Reading the interface of a minibinder against a BLUF domain protein

The starting design is a 65-residue minibinder, two helices joined by a long loop, that lies against the strands of a BLUF domain-containing protein from Gammaproteobacteria.

Target: MPIRAVAYVSEAVQPWSREGIDAMVERAASFNVQAGVTGVLFFDGVRFLQYFEGPEDGTSAVYHRIQGSSYHQDLVELCRGSVGRRILPY

Starting design: MLKKLSKEEKIELARKIIKFIIKAHEEPGEDGPFYYDEDEEPDYPISPEEAKRLLEEFLENLEKQ

Modelled complex:
């Protein structure tokens, strides 16, 4: 059964603390769970890297929401496709 | 649902994911970690060399935090 995965890098439009990143992720978690999407977000001080996986319609909805979000800019899609299995530990 | 991870656990997960993405760029198509429907083409907006450089720099920055 195909699982869709998406990865991207983007630039933050503002500085972020670790607590701010954790809060942003927690706010997104409800939508992602309902979409069947599991993901992870990393922040290196300047850029975000996100990877998420799930069913096709769920990953499309999550990605559309991410692309419309104002917390980042200059998004570069790194990969998008089907994977043989989920790689996130949950 | 994302689990709260220690700094070390985040770095290890980032490394795993970054290696996965780099492999997808280096081995597109059937030999890589991604596979596609018959009418779907891989579409990577940056070159494998650019992706590797960017992702390795990102990982280095994470490790320095």
């Amino acid at each position: 059964m195909p699982i869709r995965a998406v990865a991207y890098v983007s630039e933050a439009v503002q500085p972020w603390s670790r607590e701010g990143i954790d809060a942003m992720v927690e706010r997104a978690a409800s939508f992602n769970v309902q979409a069947g999407v599991t993901g992870v977000l990393f922040f290196d001080g300047v850029r975000f890297l996100q990877y998420f996986e799930g069913p096709e319609d769920g990953t499309s909805a999550v990605y559309h929401r991410i692309q419309g979000s104002s917390y980042h800019q200059d998004l570069v899609e790194l990969c998008r496709g089907s994977v043989g299995r989920r790689i996130l530990p949950y | 649902m994302l689990k709260k991870l220690s700094k070390e656990e985040k770095i290890e997960l980032a490394r795993k994911i970054i290696k996965f993405i780099i492999k997808a760029h280096e081995e597109p198509g059937e030999d890589g970690p991604f596979y596609y429907d018959e009418d779907e083409e891989p579409d990577y907006p940056i070159s494998p060399e650019e992706a590797k450089r960017l992702l390795e720099e990102f990982l280095e920055n994470l490790e320095k935090q």

The binder's first helix lays Leu13, Ala14, Ile17, Ile18, Phe20 and Ile21 across a largely nonpolar target surface that includes Phe42, Leu49, Tyr51 and Leu78. Its loop follows target residues 76 to 84, and its second helix sets Phe58 beside target Phe42 and Leu49. All structures here are models, and every effect on binding is a computed estimate that no experiment has checked. Each variant carries replacements in the binder and is compared with the reference, the best design so far.

The first variant, A14M with F20L, is predicted to be damaging. In the first helix, Met14 adds target Leu49 to alanine's contact with Phe42. Phe20 spans target Tyr51, Val83 and Ile87, whereas Leu20 reaches only Tyr51, and binder Lys16 loses its hydrogen bond to the Ile87 backbone. Leucine may be too small here, though methionine could share the blame.

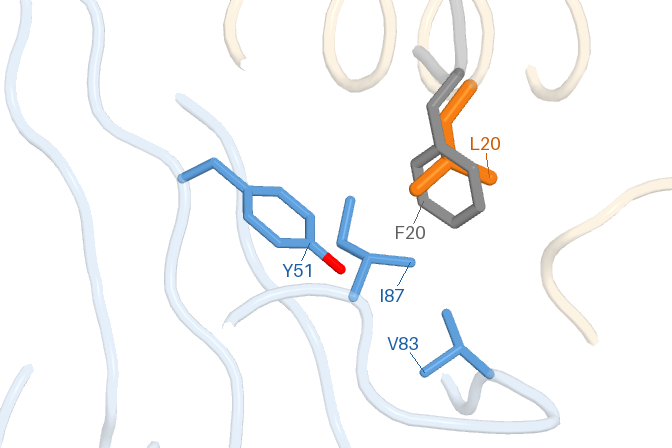
F20L beside target Tyr51, Val83 and Ile87, with the old side chain gray, the new one orange and target residues blue. Throughout, dashed lines are the polar contacts of just the one model drawn; the text counts only contacts that most of the models share.

K7A with Y44L is predicted to be tolerated. Position 7, in the first helix, has no lasting target contact either way. In the loop, Tyr44 rests on target Leu78 and Cys79, while leucine only grazes Leu78, so this packing seems dispensable in the starting design.

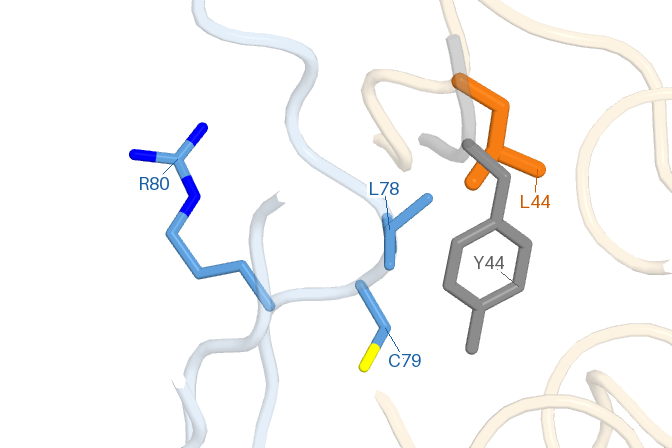
Y44L with target Leu78, Cys79 and Arg80.

D43N with Q65R leaves the modelled interaction about as strong. Loop residue 43 hardly meets target Glu77 in either form. At the binder's end, arginine still leans on target Asp44 but gives up glutamine's hydrogen bonds to the backbone of Phe43 and Asp44, apparently at little cost.

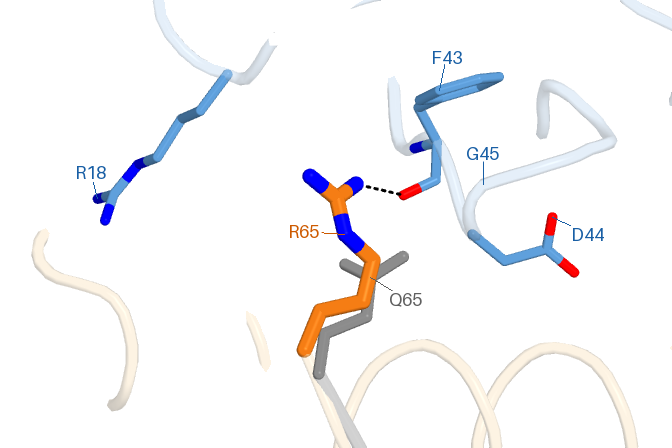
Q65R near target Arg18, Phe43, Asp44 and Gly45.

Y35L with I46Y comes out ahead in the prediction and becomes the reference. Both sit in the loop. Leu35 preserves tyrosine's backbone hydrogen bond with target Ser82 and its packing on Ser82, Val83 and Gly84. Tyr46 extends isoleucine's contact with target Val76 to Leu78. Broader coverage of that nonpolar patch may help, but the replacements' effects cannot be separated.

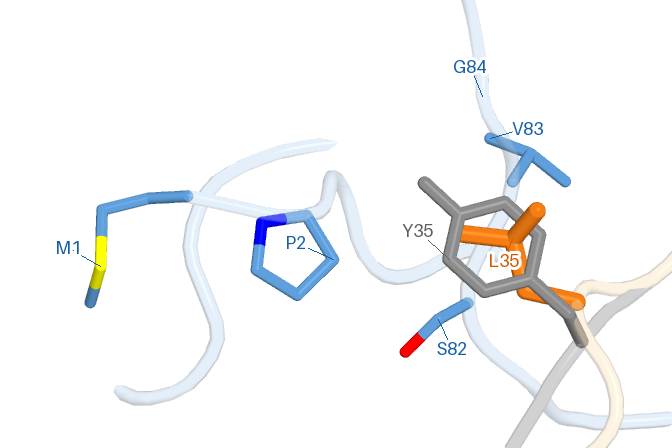
Y35L with target Met1, Pro2, Ser82, Val83 and Gly84.

With F20M and F34L, the modelled interaction gets weaker. Met20 retains target Tyr51 and Ile87 but misses Val83. In the loop, Leu34 holds target Cys79 and Gly81 but lets go of Arg80 and Val83. Removing both rings plausibly leaves Val83 poorly covered, especially as binder Leu35 also slips off it.

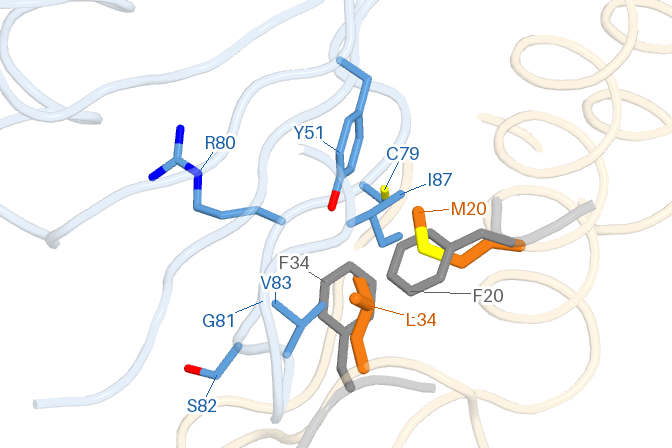
F34L and F20M among target Tyr51, Cys79, Arg80, Gly81, Val83 and Ile87.

The variant carrying L35D and F58H is a poorer predicted binder. Asp35 keeps the backbone bond to target Ser82 but leaves Val83 and Gly84. In the second helix, His58 retains most of phenylalanine's neighbors, loses target Phe43 and adds a hydrogen bond to Asp44. Both put polar groups against nonpolar surface, which may cost more than that bond returns.

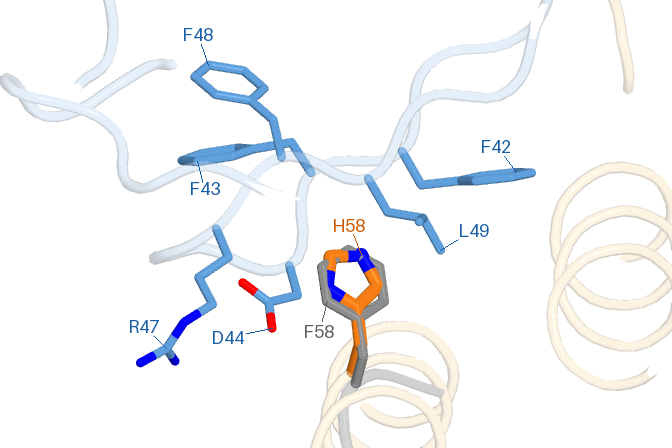
F58H with target Phe42, Phe43, Asp44, Arg47, Phe48 and Leu49.

H25R with P45K is predicted to be advantageous, and both are carried forward. In the first helix, Arg25 preserves histidine's hydrogen bond to the target's Leu78 backbone while its packing shifts from Leu78 to Cys79. In the loop, Lys45 keeps proline's contact with target Val76 but drops Glu77. Added positive charge could suit this area, near acidic Glu77, but no salt bridge appears and the contacts leave the gain unexplained.

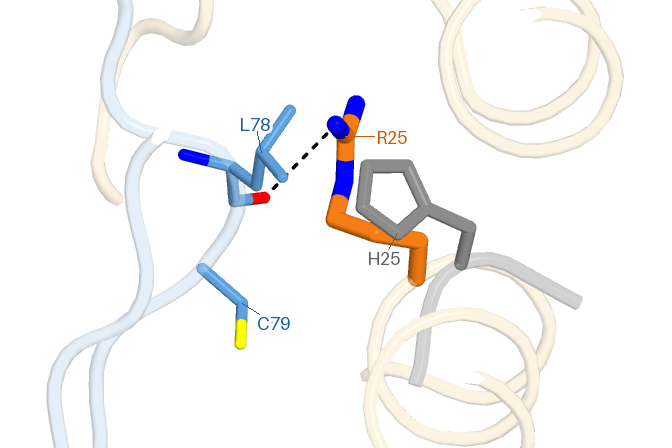
H25R beside target Leu78 and Cys79.

K10E with L35Y comes out behind in the prediction. In the first helix, Lys10 lies close to the like charge of target Arg18; glutamate makes a salt bridge instead and still touches Phe42. Tyr35 keeps target Ser82 and Val83 but loses Gly84. An attractive new charge pair does not ensure a better design.

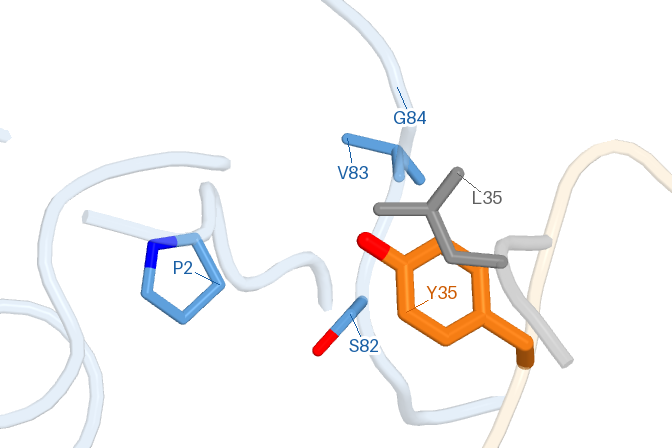
L35Y with target Pro2, Ser82, Val83 and Gly84.

For K10H with Y46Q, predicted binding is essentially unchanged. His10 stays on target Phe42 and removes the like-charge encounter with Arg18. Gln46 retains target Val76 but loses Leu78. Either the effects cancel or neither matters much, which cautions against crediting Tyr46 alone for the earlier gain.

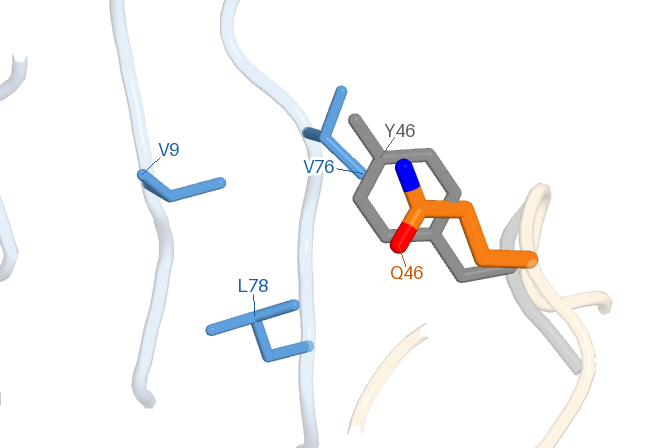
Y46Q near target Val9, Val76 and Leu78.

Combining L35M and E40W weakens the modelled interaction. Met35 keeps only the backbone bond to target Ser82. Loop residue Glu40 has no persistent contact in the reference, whereas tryptophan lies along target residues 77 to 80 and hydrogen-bonds to Glu77. Binder Ile21 and Arg25 both leave target Cys79, so the new ring may be disturbing existing packing.

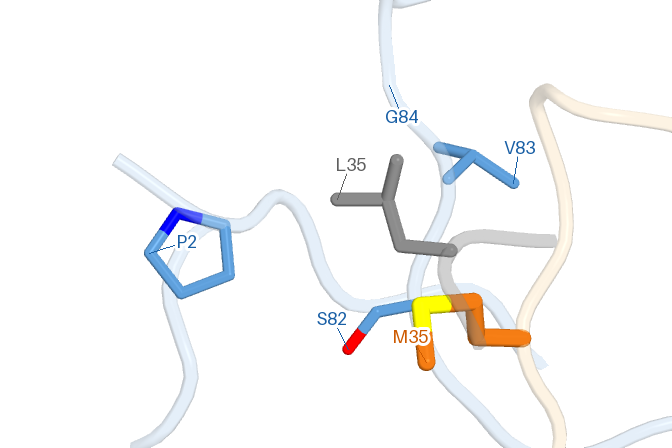
L35M with target Pro2, Ser82, Val83 and Gly84.

K3R with L55M is predicted to be tolerated. Near the binder's start, neither lysine nor arginine settles on the target. In the second helix, Met55 keeps leucine's contact with target Leu78 but loses Leu49, suggesting some latitude among nonpolar side chains here.

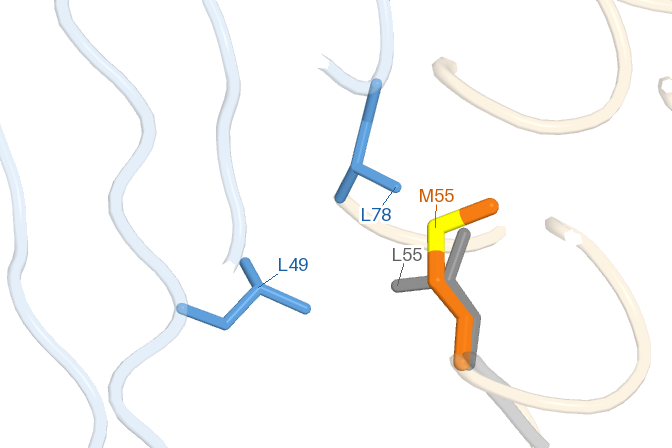
L55M beside target Leu49 and Leu78.

A14N with Y44W is predicted to be severely damaging. Asn14 still meets target Phe42, but presses a polar amide against a ring, and asparagine suits helices less than alanine does. Tyr44 by now lies along target residues 77 to 79 and hydrogen-bonds to the Arg80 backbone; tryptophan trades that bond for one to Glu77. Either change could underlie the large drop.

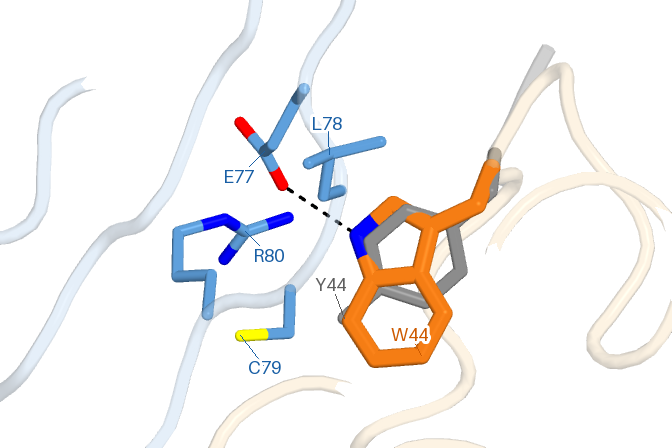
Y44W along target Glu77, Leu78, Cys79 and Arg80.

I18M with L35F gives a poorer predicted binder. In the first helix, methionine touches target Leu49 just as isoleucine does. Phe35 stays with target Ser82 but loses Val83 and Gly84. The visible loss is in the loop, although methionine's flexibility might also carry a cost.

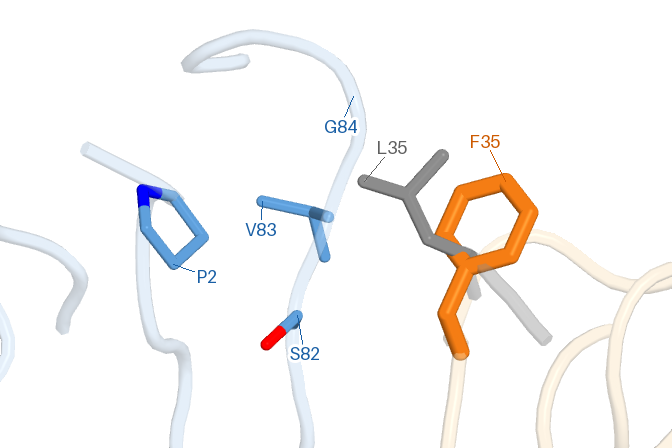
L35F with target Pro2, Ser82, Val83 and Gly84.

K3R with E40D comes out level in the prediction. Arg3 again finds no stable partner. Asp40 forms a salt bridge with target Arg4 that glutamate lacks in the reference. Such pairs often add little when exposed, because water already satisfies both charges.

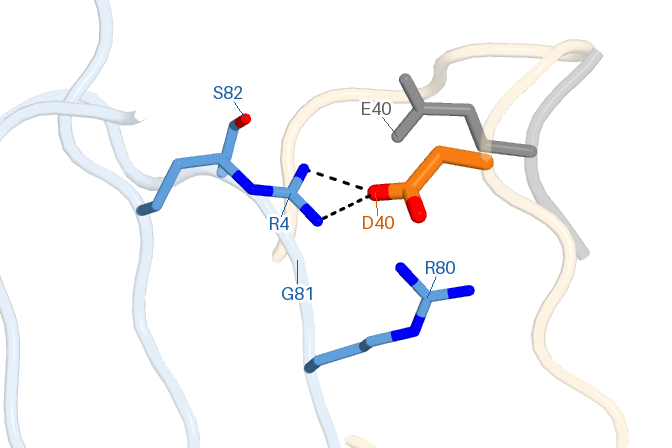
E40D near target Arg4, Arg80, Gly81 and Ser82.

L2I with F34L is a better predicted binder and takes over as the reference. Near the chain's start, Ile2 leaves target Val25 and only brushes Glu26 and Ala29. This time Leu34 keeps all of phenylalanine's partners: target Cys79, Arg80, Gly81 and Val83. Binder Tyr36 gains target Cys79, and binder Asp37 pairs with Arg4, so the loop may be seated better. Since F34L also appears in a weaker variant, its effect may depend on its surroundings, including Phe20.

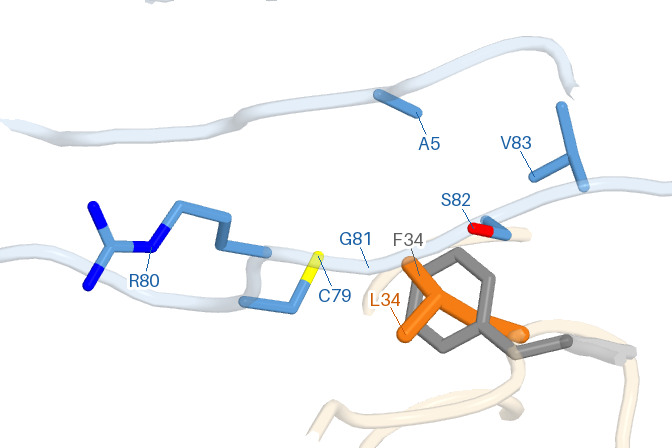
F34L with target Ala5, Cys79, Arg80, Gly81, Ser82 and Val83.

With K10M and I21Y, the modelled interaction gets much weaker. Met10 stays on target Phe42. Ile21 fits among target Ala7, Leu78 and Cys79, but tyrosine touches only Leu78. Binder Phe20 loses target Tyr51, and binder Arg25 loses its bond to the Leu78 backbone. The ring is probably too bulky and unseats the helix, though it is not tested alone.

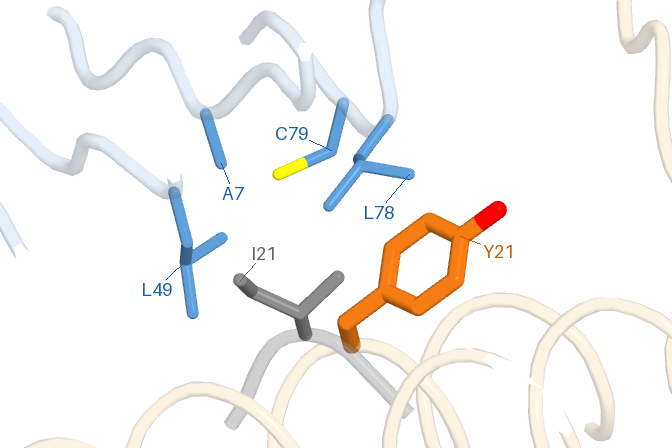
I21Y among target Ala7, Leu49, Leu78 and Cys79.

K16E with L35Y is predicted to be damaging. In the first helix, Lys16 packs on target Ile87 and hydrogen-bonds to its backbone; glutamate, unable to donate such a bond, loses touch. Tyr35 adds packing on target Ser82 and Val83, which Leu35 lacks in this reference, yet the pair still falls behind.

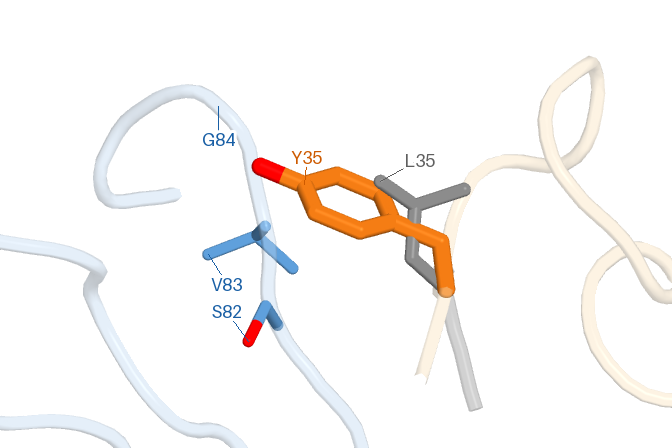
L35Y beside target Ser82, Val83 and Gly84.

The best design overall carries L2I, H25R, F34L, Y35L, P45K and I46Y. It is a far better predicted binder than the start, and its interface is modelled with confidence.

Final design: MIKKLSKEEKIELARKIIKFIIKAREEPGEDGPLLYDEDEEPDYKYSPEEAKRLLEEFLENLEKQ

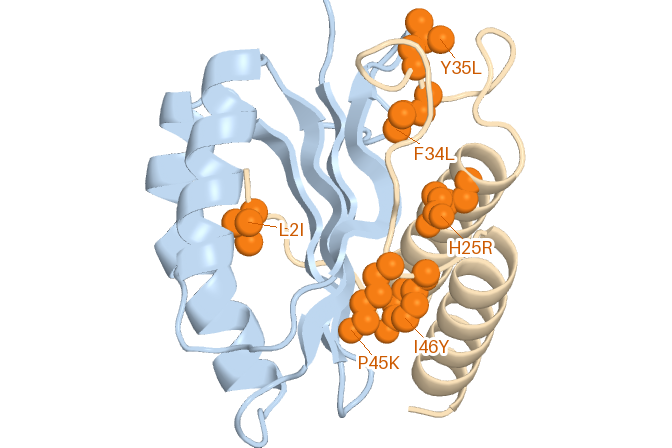
The final complex, with the target pale blue, the binder pale orange and side chains that differ from the start as orange spheres.

The predictions favor a nonpolar binder face fitted closely to the target's strands. In the first helix, this means small Ala14 against target Phe42, aromatic Phe20 across Tyr51, Val83 and Ile87, and compact Ile21 among Ala7, Leu78 and Cys79, supported by binder Leu13, Ile17 and Ile18. Binder Lys16 and Arg25 supply hydrogen bond donors to the target backbone at Ile87 and Leu78. The second helix contributes the nonpolar ring of Phe58 beside target Phe42 and Leu49.

In the loop, the predictions favor leucine at binder position 34, with Phe20 retained, and at 35, whose backbone bonds to target Ser82. Every variant that replaces Leu35 falls behind, even though the final design shows no steady packing by its side chain. Binder positions 44 and 46 tolerate some smaller residues.

The changes to avoid, each inferred from paired replacements, are extra bulk at binder positions 14, 21, 40 and 44, loss of the ring at 20, a polar residue at 58 and an acid at 16. Added salt bridges bring no predicted gain in the variants that place them at 10 or 40, so nonpolar fit and backbone hydrogen bonds appear to be the better guide.